User: What is the target, and where does the binder sit on it?

Reply: The target is the phosphocarrier protein HPr from Streptosporangiales. The modelled site is a largely hydrophobic helical stretch and the loop leading into it.

User: Here is the target sequence: MAERKVTVESEVGLHARPAATFVQTATKAPMDVTVVKMGSGGTPVNAKSILSVLALDVRHGDTIIISAEGDGADSVLDQLAAIASAS

And here is the starting nanobody: QVQLQESGGGLVQAGGSLRLSCTTSGFTFSLKLLSWFRQAPGEEREFVGAILRNEPLADYADSVKGRFTISRDNAKNTFYLQMNSLKTEDTAVYYCAAATTLPGDPSLPSKYDYWGQGTQVTVSS

The two are predicted to dock like this:
């Protein structure tokens, strides 16, 4: 299990184009990828689902944990972390 | 109350296409998520896909991704399931559903507040 803790720097949070790019990137990954908003008390959701990601309601300045397991997980997580932390 | 009615089901040959419609009526401005499910005899109700009412953002089950497309026409209070490249395993009763909230897991039938009566799709080889 690889993880990345990422502060979201986009002014729109993980919504609109940043969310679409995040999910498109996750969808290309060969392994399952999950994401959760820190402090929400919620269960990690499928990062390959645009509807589930939007339901997290991740805003500018929120921190998320993204997780994946298996070969290539670190590369996928690095890409997703870069998308989420871009401003 | 919201009411949902499916139409457009029927018999189609494998490889063919069919478009289902779901007309919504009643207190429809409260709806946030519109979805299609299907159920084959002896099986549990299976998620097909869901779309936001106000944006063209949708999720699809892996088994239909690339072949099925959900769209909507809010002026007509109708949403659609365009089914292409149909296979015999797509044979089922198709249900439309709607929710007033955006759930964390749109694939769960328990997350939907309103359901249609179903329309039969039969794919012959």

What holds them together?

Reply: Numbering runs sequentially along each chain, not by an antibody scheme. In the binder's CDR2 loop, Asp59 hydrogen-bonds to target Ser49 and the backbone of target Ile50 and Leu51. Binder Leu57 rests against target Ile50, and binder Leu52 against target Leu51. In CDR3, Leu102 covers target Leu51, Leu54 and Ala55, binder Pro106 also meets target Leu51, and the backbone of binder Gly104 hydrogen-bonds to target Ser52.

All structures and outcomes here are computed predictions, untested by experiment. Each design is compared with the parent sequence, meaning the best so far.

User: What happens with aspartate in place of Leu57 and glutamate in place of Leu102?

Reply: The design scores below the parent sequence. The two leucines cover target Ile50, Leu51, Leu54 and Ala55, and the variant has no reliable pose. Burying carboxylates against that nonpolar surface is probably costly.

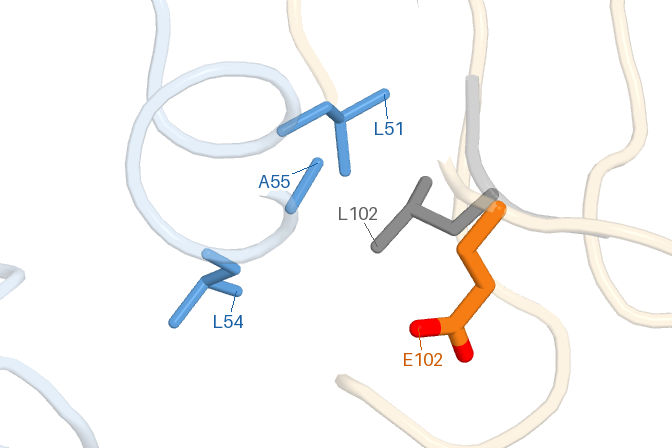
Glutamate in place of Leu102, overlaid on the parent pose near target Leu51, Leu54 and Ala55, with the old side chain gray, the new one orange and target residues blue. In every panel, a dashed line is a polar contact in that particular model; the text goes by what most predictions agree on, which may be fewer bonds.

User: And aspartate in place of Pro103, with glutamine in place of Gly104?

Reply: This pair also scores below the parent. Originally, Pro103 grazes target Ala55 and binder Gly104 bonds to target Ser52. The new contacts are uncertain, but polar side chains may suit this part of CDR3 poorly.

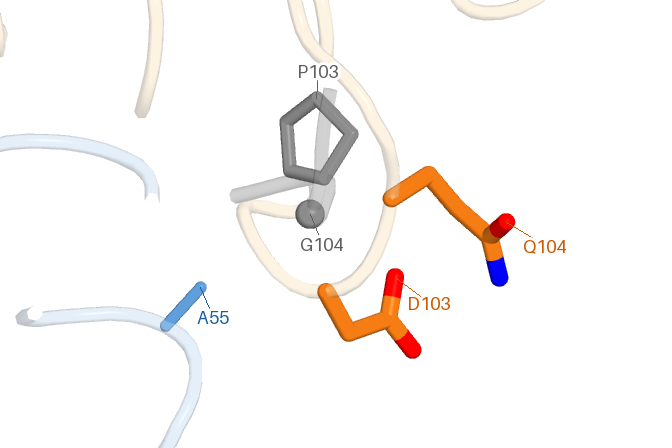
Glutamine in place of Gly104 and aspartate in place of Pro103, overlaid on the parent pose near target Ala55.

User: What about phenylalanine in place of Ala58 and tyrosine in place of Leu102?

Reply: It falls below the parent. Ala58 only brushes target Ile50, whereas binder Leu102 lies against the helix. No dependable pose emerges; either ring could be too bulky.

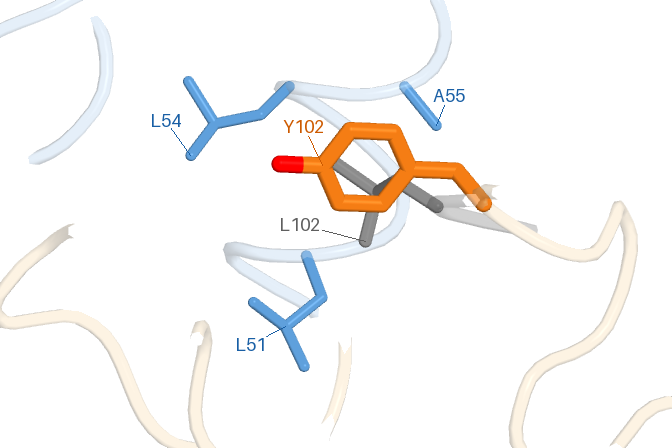
Tyrosine in place of Leu102, overlaid on the parent pose near target Leu51, Leu54 and Ala55.

User: Lysine in place of Leu102, with tyrosine in place of Pro103?

Reply: The parent scores above this design. Both original residues lie by target Ala55, and their replacements cannot be placed reliably. A charge on the hydrophobic patch is a plausible cause, though tyrosine may contribute.

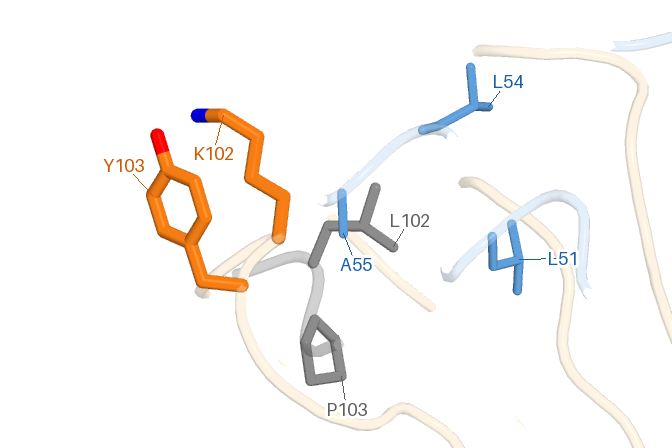
Lysine in place of Leu102 and tyrosine in place of Pro103, overlaid on the parent pose near target Leu51, Leu54 and Ala55.

User: How do methionine in place of Asp59 and serine in place of Asp105 fare?

Reply: They score below the parent. Asp105 hardly meets target Ser52, but binder Asp59 makes hydrogen bonds that methionine cannot reproduce. That loss seems the likelier cause, although the new pose is uncertain.

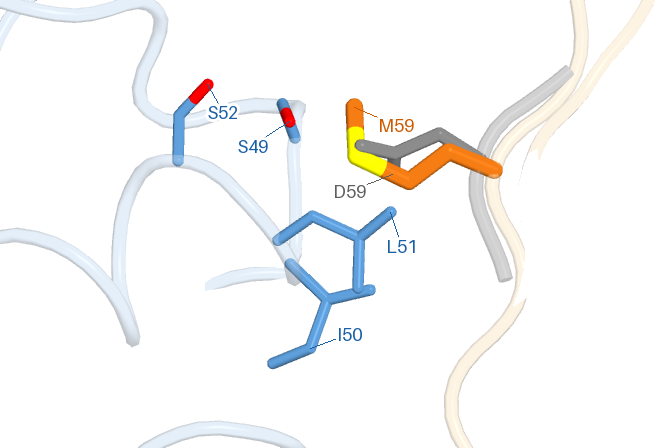
Methionine in place of Asp59, overlaid on the parent pose near target Ser49, Ile50, Leu51 and Ser52.

User: And isoleucine in place of Leu52, with tyrosine in place of Leu102?

Reply: Again the result is below the parent. Both leucines touch target Leu51, and the variant has no clear placement. Isoleucine branches nearer the backbone and tyrosine is larger, so shape may matter alongside hydrophobicity.

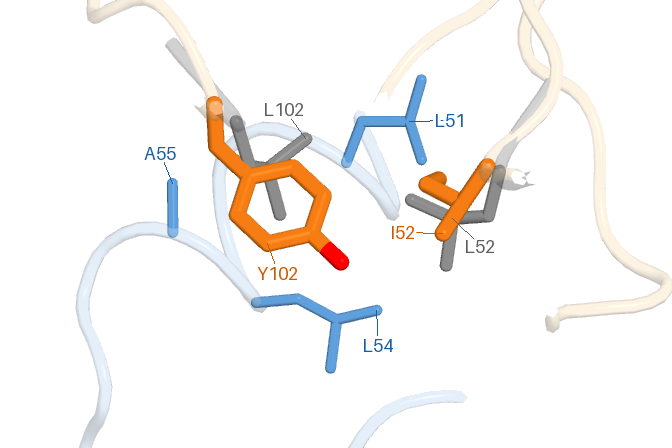
Isoleucine in place of Leu52 and tyrosine in place of Leu102, overlaid on the parent pose near target Leu51, Leu54 and Ala55.

User: What about arginine in place of Thr100 and glutamate in place of Ser110?

Reply: This scores about level with the parent, which is retained. Neither original CDR3 residue touches the target consistently, which may explain the tolerance, though the variant's pose is doubtful.

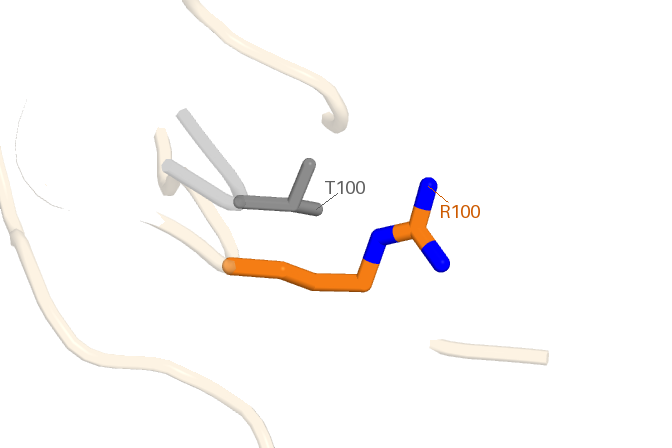
Arginine in place of Thr100, with no target residue close enough to draw.

User: Isoleucine in place of Ala58, with glutamine in place of Asp59?

Reply: That design scores below the parent. Both positions adjoin target Ile50, and the new contacts are unresolved. Aspartate suits the exposed backbone amides at the start of a helix; longer, neutral glutamine may fit them less well.

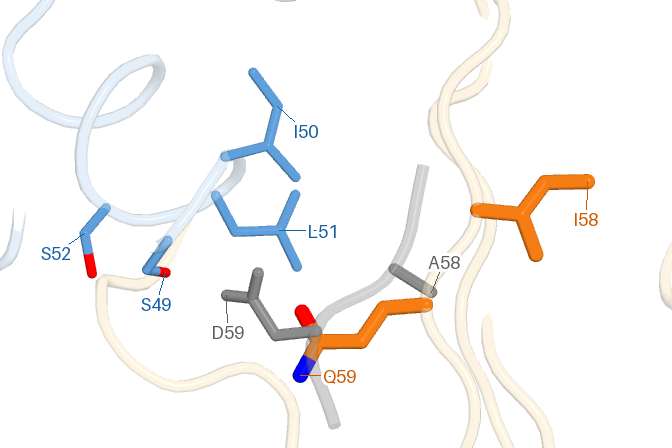
Glutamine in place of Asp59 and isoleucine in place of Ala58, near target Ser49, Ile50, Leu51 and Ser52.

User: And glycine in place of Leu57, with leucine in place of Asp59?

Reply: It lands below the parent. There is no trustworthy pose, but glycine removes the side chain covering target Ile50, and leucine cannot supply aspartate's hydrogen bonds. Either loss could account for it.

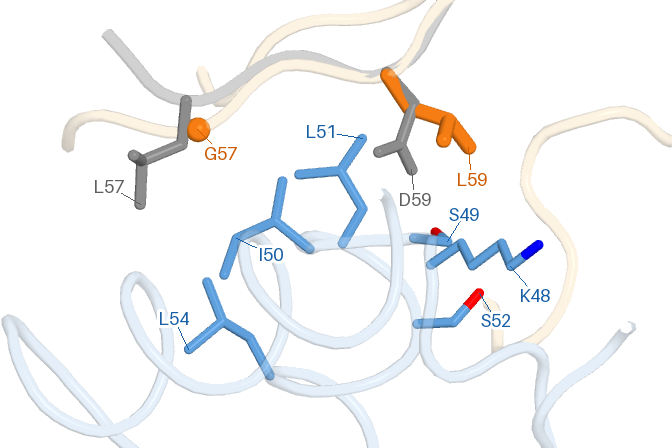
Leucine in place of Asp59 and glycine in place of Leu57, overlaid on the parent pose near target residues including Ser49, Ile50 and Leu51.

User: What about leucine in place of both Pro103 and Gly104?

Reply: This design scores far above the parent and becomes the new parent sequence. Leu104 keeps the backbone hydrogen bond to target Ser52 and adds packing against target Val45, Ala55 and Leu56. Binder Leu103 only skims target Leu51, Ser52 and Ala55, while binder Leu102 loses its contact with target Leu51.

Covering a hydrophobic patch that glycine cannot reach probably explains the gain, although neither replacement is tried alone.

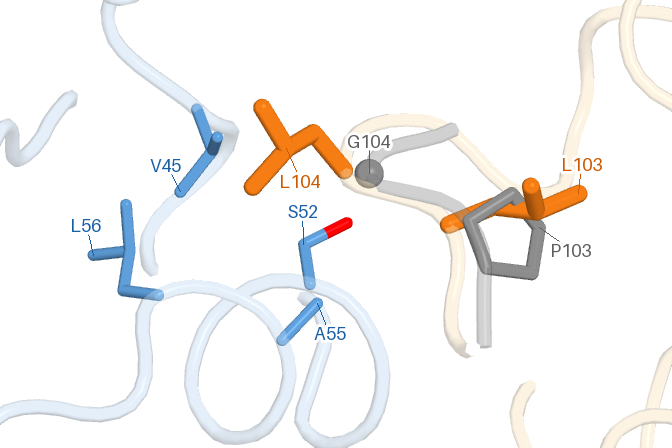
Leucine in place of both Gly104 and Pro103, near target Val45, Ser52, Ala55 and Leu56.

User: How about tyrosine in place of Leu52 and isoleucine in place of Leu102?

Reply: The pair scores far below the new parent. There, Leu52 meets target Leu51, and binder Leu102 meets target Leu54 and Ala55. The variant has no convincing pose, perhaps because added bulk or altered branching spoils that fit.

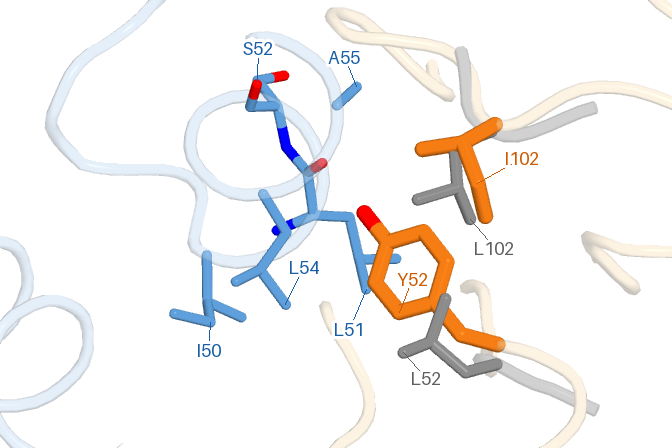
Tyrosine in place of Leu52 and isoleucine in place of Leu102, overlaid on the parent pose near target residues including Leu51, Leu54 and Ala55.

User: Valine in place of Thr28, with glycine in place of Ala58?

Reply: This scores above the parent, and both replacements carry forward. Position 28, in CDR1, has no steady target contact before or after, and Gly58 brushes target Ile50 and Leu51 as alanine does. Elsewhere, binder Leu33 now packs against target Leu51. Glycine might let the binder settle differently, but the cause is not isolated.

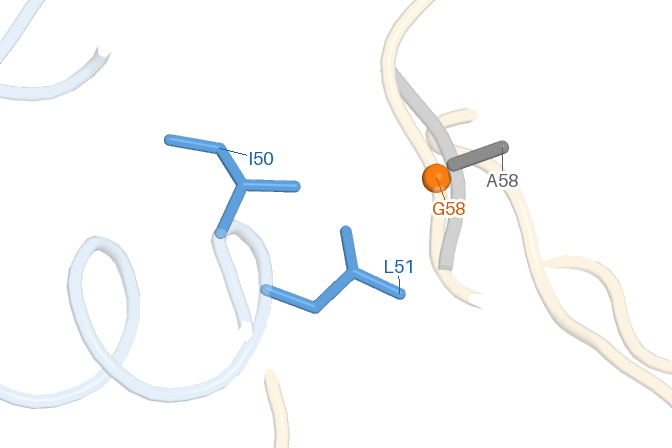
Glycine in place of Ala58, near target Ile50 and Leu51.

User: And lysine in place of Ala50, with tyrosine in place of Leu104?

Reply: It drops far below the parent. Binder Ala50 just reaches target Leu51, so lysine could crowd the interface with a charge. Tyrosine may be too large for leucine's place against target Val45, Ala55 and Leu56. Without a reliable pose, both remain conjectures.

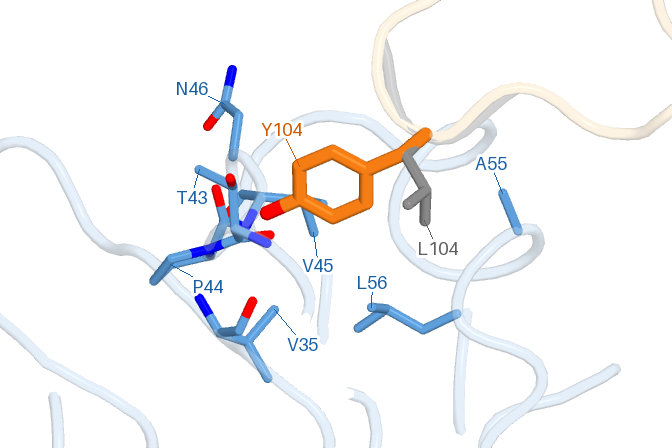
Tyrosine in place of Leu104, overlaid on the parent pose near target residues including Val45, Ala55 and Leu56.

User: What about leucine in place of Asn54 and threonine in place of Ser107?

Reply: Together they score above the parent, and both join the parent sequence. Neither binder position, in CDR2 and CDR3 respectively, touches the target consistently before or after, so the contacts do not explain the gain.

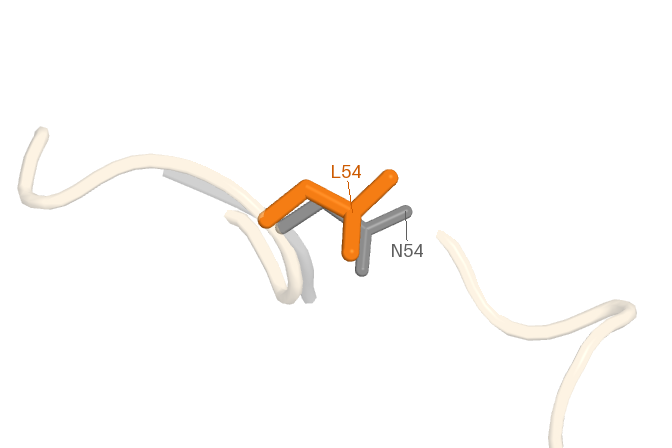
Leucine in place of binder Asn54, with no target residue close enough to draw.

User: Methionine in place of Leu52, with glycine in place of Leu104?

Reply: The result is far below the parent. Gly104 loses leucine's packing and the bond to target Ser52, merely grazing target Leu54, Ala55 and Asp57. The pose shifts: binder Met52 meets target Ile50 instead of Leu51, and binder Leu57 picks up target Ala20. Binder Leu33 leaves target Leu51, while binder Asp59 loses its packing on target Ser49 and its bond to target Ile50. One or both leucines apparently help hold the whole interface in position.

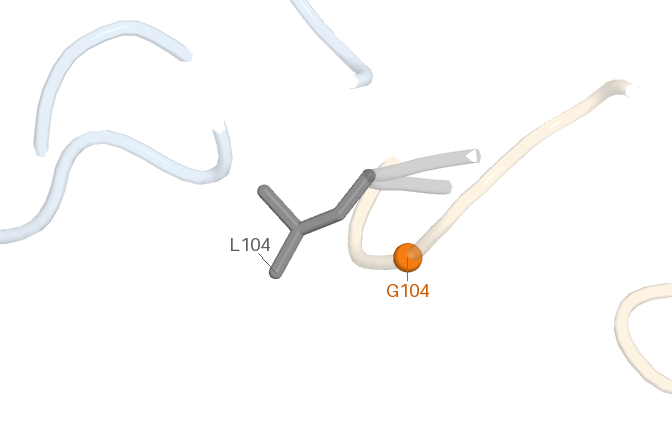
Glycine in place of Leu104, with the old binder overlaid on the new pose and no target residue close enough to draw.

User: And valine in place of Asp59, with methionine in place of Leu102?

Reply: This too scores far below the parent. The pose is uncertain, but valine's side chain cannot hydrogen-bond to target Ser49 or the adjoining backbone, and flexible methionine may sit less snugly on target Leu54 and Ala55.

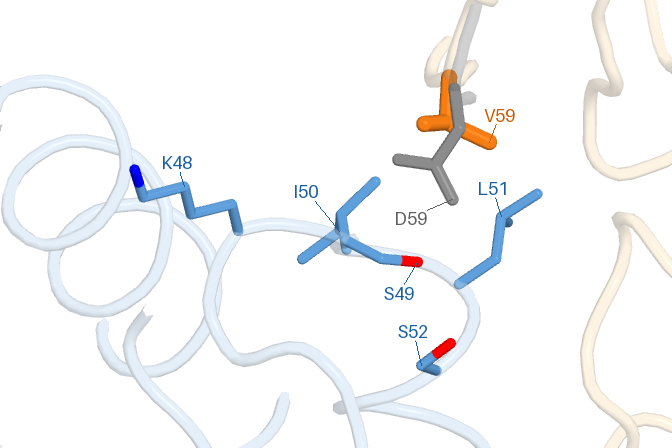
Valine in place of Asp59, overlaid on the parent pose near target Lys48 through Ser52.

User: How do glutamate in place of Asp59 and isoleucine in place of Leu104 fare?

Reply: They score far below the parent. Yet Glu59 keeps the hydrogen bonds to target Ser49, Ile50 and Leu51, and binder Ile104 keeps the contacts with target Val45, Ser52, Ala55 and Leu56. The contacts therefore offer no explanation; extra length or different branching might introduce strain.

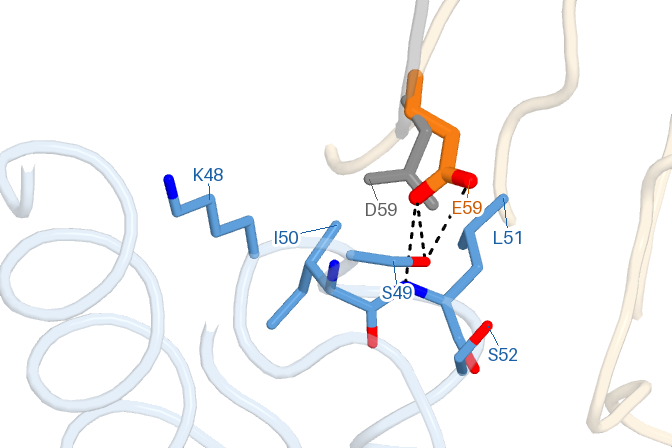
Glutamate in place of Asp59, near target Lys48 through Ser52.

User: What about tyrosine in place of Leu33 and phenylalanine in place of Leu102?

Reply: The parent scores far above this design. Leu33, in CDR1, rests on target Leu51, and binder Leu102 on target Leu54 and Ala55. The new contacts cannot be assigned, but aromatic rings may overfill these spaces.

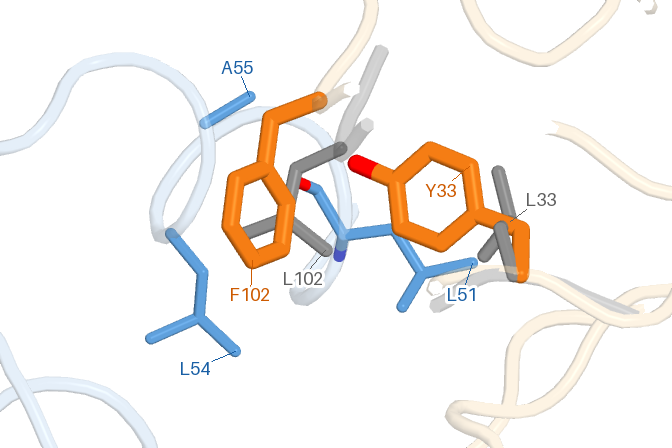
Phenylalanine in place of Leu102 and tyrosine in place of Leu33, overlaid on the parent pose near target Leu51, Leu54 and Ala55.

User: Which design is best overall?

Reply: The best is this sequence: QVQLQESGGGLVQAGGSLRLSCTTSGFVFSLKLLSWFRQAPGEEREFVGAILRLEPLGDYADSVKGRFTISRDNAKNTFYLQMNSLKTEDTAVYYCAAATTLLLDPTLPSKYDYWGQGTQVTVSS

It carries valine in place of Thr28, glycine in place of Ala58, threonine in place of Ser107, and leucine in place of Asn54, Pro103 and Gly104. It scores far above the start, with a confidently predicted interface.

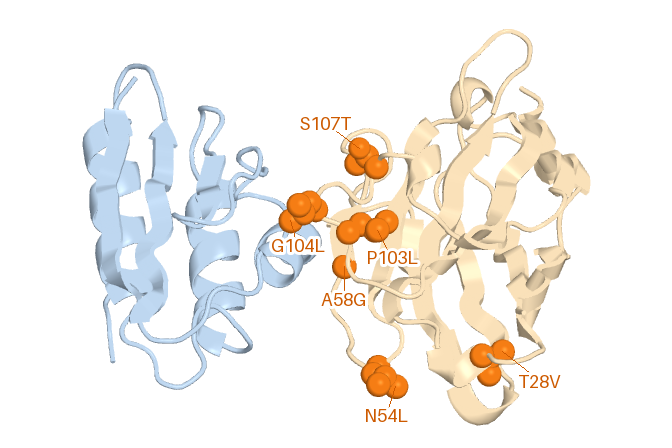
The final complex, with the target pale blue, the binder pale orange and side chains that differ from the start as orange spheres.

User: What does this target want from a binder?

Reply: The predictions favor aliphatic packing around a short polar anchor. Binder Asp59 supplies that anchor at target Ser49 and the adjoining backbone. Binder Leu33, Leu52 and Pro106 surround target Leu51, binder Leu57 covers target Ile50, and binder Leu102 covers target Leu54 and Ala55. Leucine at binder position 104 reaches target Val45, Ala55 and Leu56 while its backbone bonds to target Ser52.

They disfavor charges, aromatic rings or glycine where these replace the contacting leucines, and every tried substitute for Asp59. Even similar side chains appear in designs that score far below their parent. Because the replacements come in pairs, individual blame stays uncertain, but the pattern suggests that side-chain shape matters here as well as chemical class.